# Refining a nanobody against RimI, one swap at a time

The surface this nanobody covers on the ribosomal protein S18 acetylase RimI from Ruminococcus is assembled from helices, strands and loops. It includes a helix bearing arginines, a pair of acidic side chains on the strands, a loop of mixed polar and nonpolar residues, and several hydrophobic patches.

Target sequence: MDITITPVTAENAEIAGRIIYDAWGETYRGLMPDDVLDGRSLERCVGRARENCGNYRLAFADGEAAGTVAVLPQAREFCTHADSGEIVALYVLKRFQRQGVGKALVKAAADALGRDKITLFVLKGNDNAAWFYKAMGFEFTGKELCENGMTDLEMIYFKRKK

Starting nanobody (VHH, 121 residues): EVQLVESGGGLVQAGGSLRLSCAASGRTSSIGSMGWFRQAPGKERTFVARINWRDGSTYYADSVKGRFTISRDNAKNTVYLQMNSLKPEDTAIYYCAAVDSSDRHEPNEYWGQGTQVTVSS

Backbone model:
Amino acid sequence: MDITITPVTAENAEIAGRIIYDAWGETYRGLMPDDVLDGRSLERCVGRARENCGNYRLAFADGEAAGTVAVLPQAREFCTHADSGEIVALYVLKRFQRQGVGKALVKAAADALGRDKITLFVLKGNDNAAWFYKAMGFEFTGKELCENGMTDLEMIYFKRKK
Amino acid sequence: EVQLVESGGGLVQAGGSLRLSCAASGRTSSIGSMGWFRQAPGKERTFVARINWRDGSTYYADSVKGRFTISRDNAKNTVYLQMNSLKPEDTAIYYCAAVDSSDRHEPNEYWGQGTQVTVSS
Repeated sequence: MDITITPVTAENAEIAGRIIYDAWGETYRGLMPDDVLDGRSLERCVGRARENCGNYRLAFADGEAAGTVAVLPQAREFCTHADSGEIVALYVLKRFQRQGVGKALVKAAADALGRDKITLFVLKGNDNAAWFYKAMGFEFTGKELCENGMTDLEMIYFKRKK
Repeated sequence: EVQLVESGGGLVQAGGSLRLSCAASGRTSSIGSMGWFRQAPGKERTFVARINWRDGSTYYADSVKGRFTISRDNAKNTVYLQMNSLKPEDTAIYYCAAVDSSDRHEPNEYWGQGTQVTVSS
């Protein structure tokens, strides 16, 4: 399988937005309240990707769009490590999972951030994502954010010094 | 929904000072942090400084620590970057950024247009 990573631009942002929209439906049914899931729109997902396209990367597997990652160059104010970048979304369409796309997207995010530390949150109950990030070298910080029946678990990656 | 406008850039000799301003307008009530990034010609955009909008705490890149100071005026929704002891390596387009974190899973990121800072020897 040939995996390529490309920047998101205004011209291809619809692809990233569609992936995020579809992947939420595939991933979070049963883990998030239905009204949260049902309140999402494709238009908003696409609009966010277009407006912030420099923070997004797309993965293509054999020429097909397979996944996307979105970052914040500076981790949000409530994150434990002030000196980190943040992955805010990483999704691989179900048909492309377990084929290296997720790993390629993590690497692309790390390269785009250029930071020694990377923060992310995993929804409690999303055990596959937690396992995936642990395999990539992320560790739980012990911080939890609880709101609206959802608990997000903070994880951190420390770039190994050479 | 949030607009950011930088000002204060210009040409300055090494050792000089400049003060950048970034005014936020629009739906600013949910902004959690604001900060500065810079992009030198042919290079990636890099972090400079951040201020937490709730508690005022600050963080700086190692390359600017001790020389640059970020501060805020919450009444004006404005953040400042005081740049002292400027070096030619500080030459870049400086971008203001704000993060609205009211939705933990779908944050909004806003960027200004950038202001040029040129430091000559």

Every structure and binding outcome here is a prediction, with no affinity experiment behind it. Residues are numbered sequentially along each chain, not by an antibody scheme. Each mutant makes one swap in the parent sequence, meaning the best design so far, and is compared with that parent.

## Mutant 1: p.Gly32Arg

Gly32, in the binder's CDR1, only grazes target Glu77, and this swap gives it a long, positively charged side chain. According to the prediction, the p.Gly32Arg mutant binds the target worse than the parent sequence.

No reliable bound arrangement emerges, so there are no new contacts to inspect. Arginine beside glutamate looks attractive, but the position may depend on glycine's small size or backbone freedom. The parent is kept.

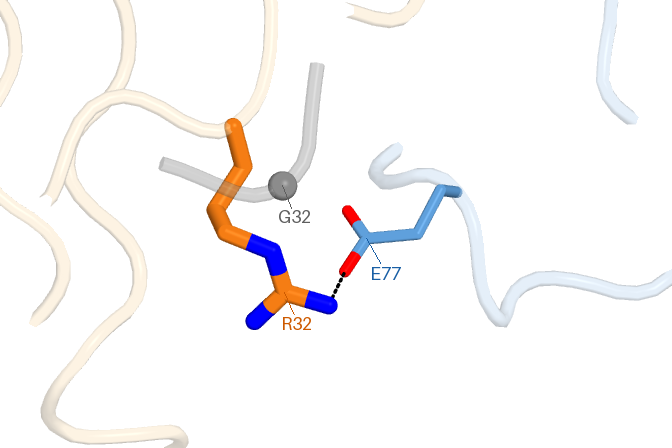
The p.Gly32Arg swap beside target Glu77, with the old side chain in gray, the new one in orange and the target in blue. These views use one predicted model apiece and draw its polar contacts as dashes; the text follows the consensus of the predictions, so the two can differ.

## Mutant 2: p.Arg104Pro

In CDR3, binder Arg104 forms salt bridges with target Glu147 and Asp152, lies against Leu145 and Glu147, and hydrogen-bonds to the backbones of Leu145 and Met150. Its own backbone bonds to target Arg76. With proline in its place, the predicted consequence is that binding worsens sharply.

The mutant cannot be placed on the target with confidence. Proline has no charge, little reach and no backbone NH, so it probably dismantles this polar network. Arg104 stays.

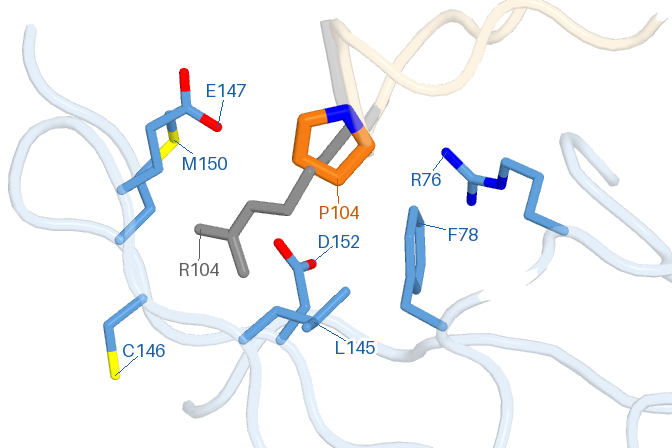
The p.Arg104Pro swap among target Arg76, Leu145, Glu147, Met150 and Asp152.

## Mutant 3: p.Gly32Asp

Binder Gly32, with its glancing contact to target Glu77, now becomes a short, acidic aspartate. What p.Gly32Asp does to computed binding, relative to the parent sequence, is reduce it greatly.

The model finds no convincing complex. Repulsion from Glu77 may contribute, but since both charges fare badly, losing glycine is the simpler explanation. The swap is dropped.

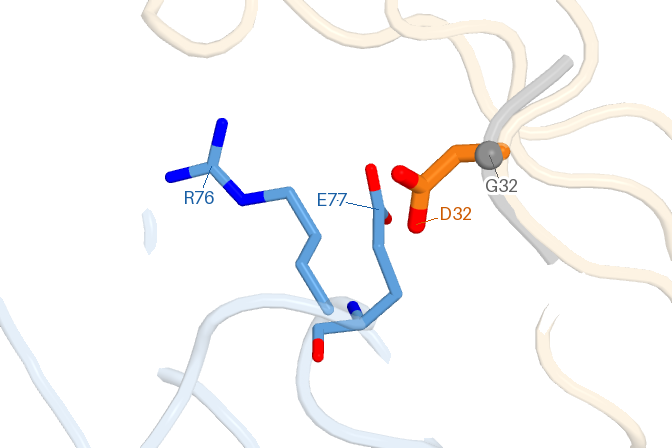
The p.Gly32Asp mutant laid onto the parent's pose, near target Arg76 and Glu77.

## Mutant 4: p.Arg50Leu

Arg50, in the binder's CDR2, rests against target Gln74 and hydrogen-bonds to the backbone of Ala75. Leucine is shorter and nonpolar. Relative to the parent sequence, p.Arg50Leu seems in the model to strongly disfavor complex formation.

The binding geometry becomes uncertain. Leucine's side chain cannot donate a hydrogen bond, which may make it a poor partner for this polar stretch of loop. Arg50 is retained.

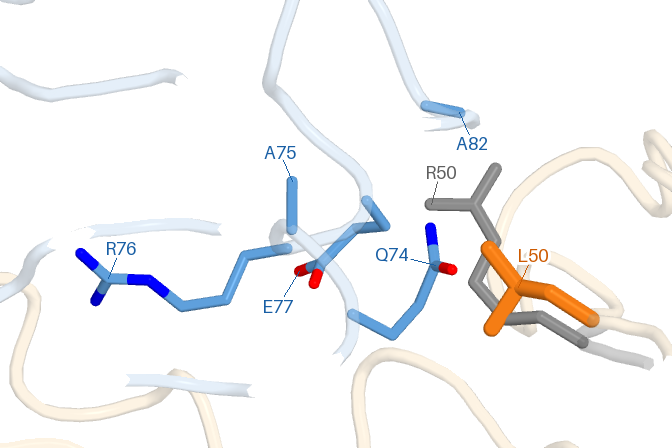
The p.Arg50Leu swap beside the target loop from Gln74 to Glu77, with Ala82.

## Mutant 5: p.His105Arg

Binder His105, in CDR3, touches target Trp24, Met32, Met150 and Asp152, and hydrogen-bonds to that aspartate. Grafting p.His105Arg onto the parent sequence improves its predicted grip on the target.

Arg105 keeps the Trp24 and Met32 contacts and forms a salt bridge with Asp152. Arginine plausibly suits this mixed site because its hydrocarbon stem can lie along nonpolar residues while its charged tip meets the acid.

Its neighbors adjust too. Binder Asn108 gains contact with target Arg48 and a hydrogen bond to Glu51, while binder Arg104 loses its bond to Met150 and binder Glu106 loses its packing and salt bridge with Arg48. This mutant becomes the parent sequence.

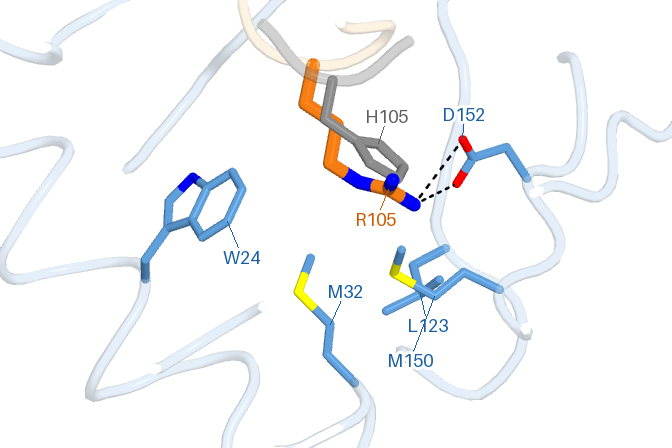
The p.His105Arg swap among target Trp24, Met32, Leu123, Met150 and Asp152.

## Mutant 6: p.Pro107Thr

Pro107, in the binder's CDR3, nestles against target Leu72, Arg76 and Val88. Threonine replaces its ring with a small, branched, polar side chain. According to the prediction, p.Pro107Thr binds worse than the parent sequence.

Thr107 holds Leu72 and Val88 but lets go of Arg76. Binder Ser101, Asp103 and Glu106 gain contacts, yet binder Phe37 leaves target Pro73, Asp103 loses a salt bridge to target Arg44, and Asn108 leaves target Arg48. Such scattered changes suggest that proline sets the loop's shape. It stays.

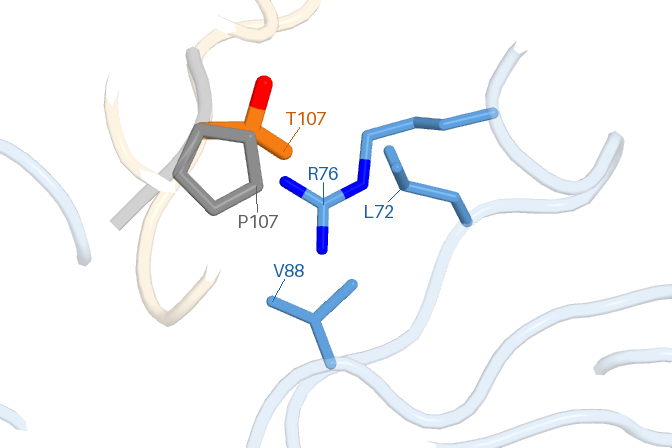
The p.Pro107Thr swap with target Leu72, Arg76 and Val88.

## Mutant 7: p.Glu106Leu

In the current parent, CDR3 residue Glu106 makes a salt bridge with target Arg44, and its backbone hydrogen-bonds to target Arg48. Leucine removes the charge. The modelled consequence of p.Glu106Leu is that binding improves.

Leu106 preserves the backbone bond and settles against target Cys45 and Arg48. An exposed salt bridge often yields little because water competes for both partners, so covering the helix's nonpolar atoms may be worth more. The swap joins p.His105Arg in the parent sequence.

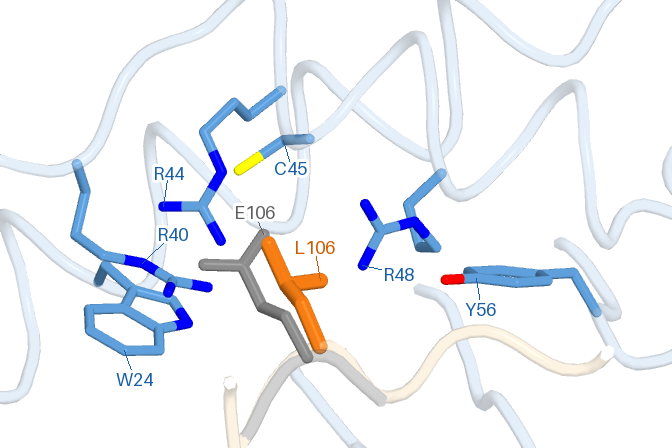
The p.Glu106Leu swap near target Arg44, Cys45, Arg48 and Tyr56.

## Mutant 8: p.Val99Phe

Binder Val99, early in CDR3, leans on target Arg76. Phenylalanine is also hydrophobic but considerably larger. What p.Val99Phe does to predicted binding is cut it far below that of the parent sequence.

No trustworthy pose is available to show why, though the ring may simply be too big for the space beside Arg76. Val99 remains.

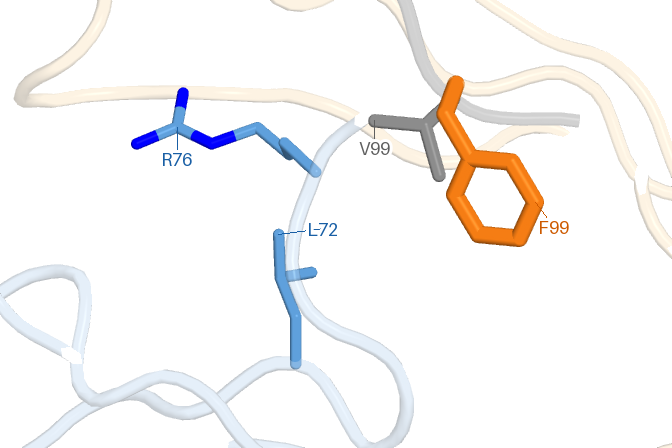
The p.Val99Phe swap next to target Leu72 and Arg76.

## Mutant 9: p.Gly32Ser

Binder Gly32, still just brushing target Glu77, receives a small, neutral side chain with a hydroxyl. Relative to the parent sequence, p.Gly32Ser is predicted to disfavor complex formation heavily.

Ser32 makes a hydrogen bond to Glu77, while binder Arg50 loses its bond to the backbone of target Ala75. With positive, negative and neutral replacements all faring worse, CDR1 probably needs glycine's compactness or flexibility. A new hydrogen bond does not guarantee a net gain, and the parent is unchanged.

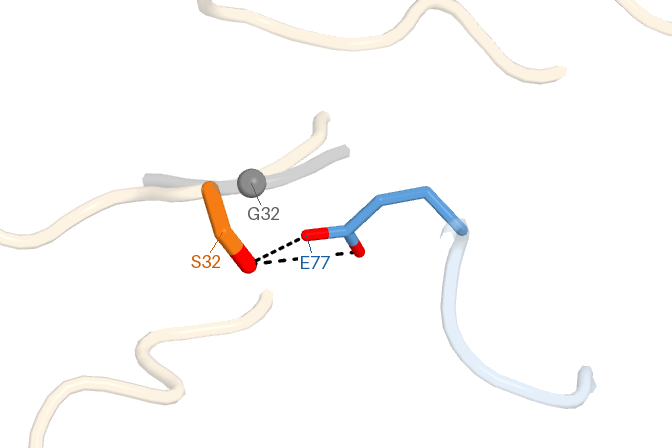
The p.Gly32Ser swap beside target Glu77.

## Mutant 10: p.Leu106Tyr

Binder Leu106 lies against target Cys45 and Arg48, with its backbone bonded to Arg48. Tyrosine brings an aromatic ring and a hydroxyl. Grafting p.Leu106Tyr onto the parent sequence greatly loosens its modelled grip.

Tyr106 touches the same residues, reaches target Ile20, and hydrogen-bonds to Tyr56 and the backbone of Cys45, but its backbone bond to Arg48 is gone. These contacts do not readily explain so large a drop, although fitting the ring might displace the binder's backbone. Leu106 is kept.

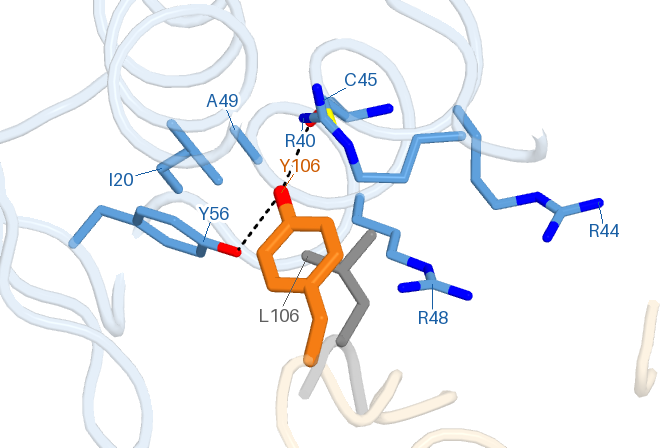
The p.Leu106Tyr swap among target Ile20, Cys45, Arg48 and Tyr56.

## Mutant 11: p.Glu109Leu

Glu109, late in the binder's CDR3, hydrogen-bonds to target Asn55, touches Leu72 and bonds through its backbone to Asn52. Leucine offers similar bulk without the carboxylate. According to the prediction, p.Glu109Leu binds better than the parent sequence.

Leu109 gives up the Asn55 bond, retains the Asn52 and Leu72 contacts, and adds target Pro73. Leu72 and Pro73 form a nonpolar patch that likely prefers a hydrocarbon neighbor to a charge. The swap is carried forward alongside p.His105Arg+p.Glu106Leu.

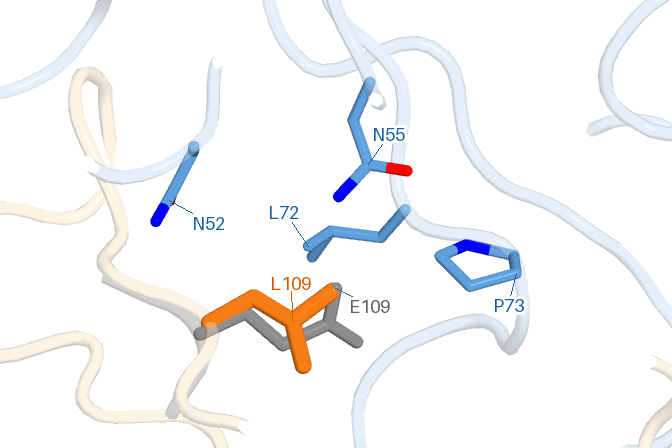
The p.Glu109Leu swap with target Asn52, Asn55, Leu72 and Pro73.

## Mutant 12: p.Tyr59Asn

Binder Tyr59, in CDR2, covers target Ala82 and Asp83. When the smaller, polar asparagine replaces it, the computed consequence is that binding holds at about the parent's level.

Asn59 leaves Asp83 but still touches Ala82 and hydrogen-bonds to its backbone, while binder Arg50 regains contact with target Gln74. The gains and losses appear to cancel. With no clear advantage from the swap, the parent sequence keeps Tyr59.

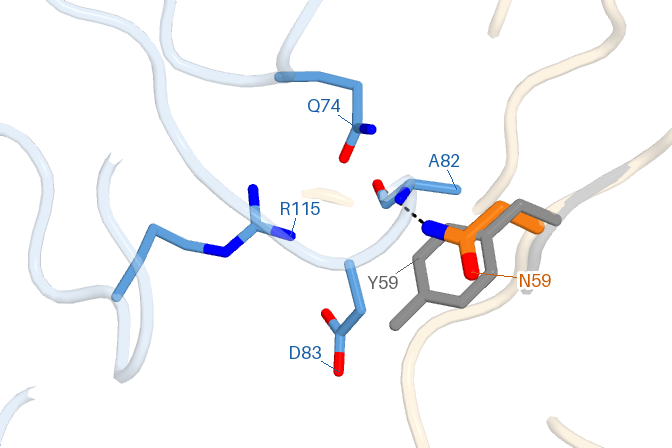
The p.Tyr59Asn swap near target Gln74, Ala82, Asp83 and Arg115.

## Mutant 13: p.Arg105Thr

Binder Arg105 runs along target Trp24 and Met32 and pairs with Asp152. Threonine is short and uncharged. What p.Arg105Thr does to expected binding, relative to the parent sequence, is reduce it steeply.

Thr105 reaches only Trp24. Together with the histidine comparison, this suggests that the site rewards both length and positive charge. Arg105 stays.

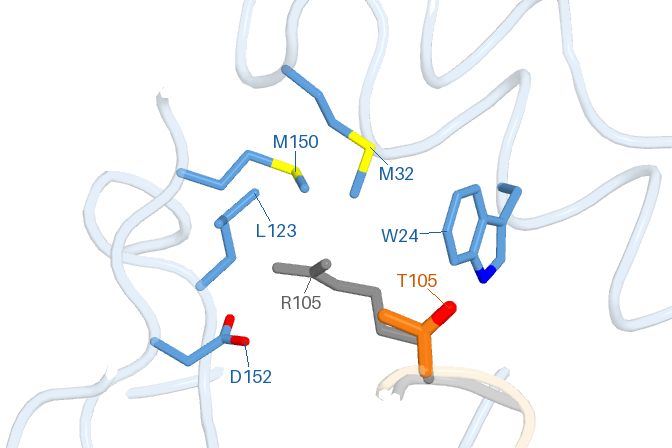
The p.Arg105Thr swap among target Trp24, Met32, Leu123, Met150 and Asp152.

## Mutant 14: p.Pro107Ile

Binder Pro107, seated on target Leu72, Arg76 and Val88, is exchanged for the bulkier, hydrophobic isoleucine. Relative to the parent sequence, p.Pro107Ile seems to make the computed complex much less favorable.

The model settles on no dependable placement. Since neither a polar nor a nonpolar branched residue substitutes well, proline's compact ring and backbone constraint probably matter more than hydrophobicity alone. The swap is discarded.

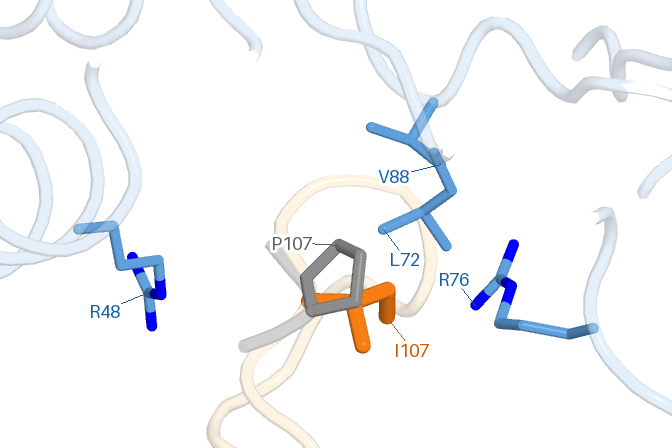
The p.Pro107Ile swap with target Arg48, Leu72, Arg76 and Val88.

## Mutant 15: p.Ser101Ala

In the current parent, CDR3 residue Ser101 hydrogen-bonds to target Arg76. Alanine removes just the hydroxyl. Grafting p.Ser101Ala onto the parent sequence severely loosens its predicted grip.

Ala101 has no persistent contact with the target. Binder Leu109 also loses target Pro73, although binder Asp100 gains a salt bridge to target Arg48. The hydroxyl may help hold CDR3 in register with the target loop, and Ser101 is retained.

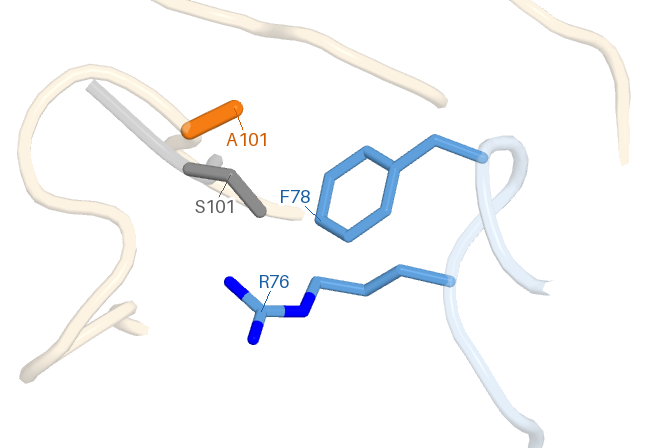
The p.Ser101Ala swap beside target Arg76 and Phe78.

## The resulting design: p.His105Arg+p.Glu106Leu+p.Glu109Leu

The best design carries three swaps, all in CDR3. It is predicted to bind far better than the starting nanobody, and its interface is modelled with confidence.

Final sequence: EVQLVESGGGLVQAGGSLRLSCAASGRTSSIGSMGWFRQAPGKERTFVARINWRDGSTYYADSVKGRFTISRDNAKNTVYLQMNSLKPEDTAIYYCAAVDSSDRRLPNLYWGQGTQVTVSS

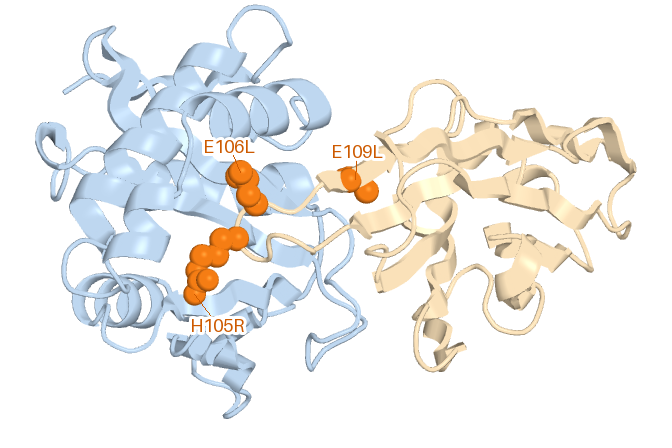
The whole final complex, with the target in pale blue, the binder in pale orange and the side chains of p.His105Arg+p.Glu106Leu+p.Glu109Leu as orange spheres.

## What RimI wants from a binder

The predictions favor an interface carried by CDR3, with long, positive side chains at binder positions 104 and 105. Arg104 pairs with target Glu147 and Asp152, while Arg105 shares Asp152 and covers Trp24 and Met32. At 106 and 109 they favor medium-sized nonpolar residues over glutamate: Leu106 lies on target Arg44, Cys45 and Arg48, and Leu109 on Leu72 and Pro73, each keeping its backbone hydrogen bond.

Around target Arg76, the preferred binder residues are compact: Val99, Ser101 with its hydroxyl, and the rigid Pro107. Binder Asp103 and Asn108 add polar links to the target's helical residues, and framework Phe37, Phe47 and Trp111 cover target Pro73 and Gln74, though no swap tests these. Binder position 59 accepts either tyrosine or asparagine.

The predictions argue against replacing binder Gly32 or Pro107, removing the Ser101 hydroxyl, shortening Arg104 or Arg105, or placing aromatic bulk at 99 or 106. They also favor arginine over leucine at 50, even though Arg50 shows no steady target contact in the final model.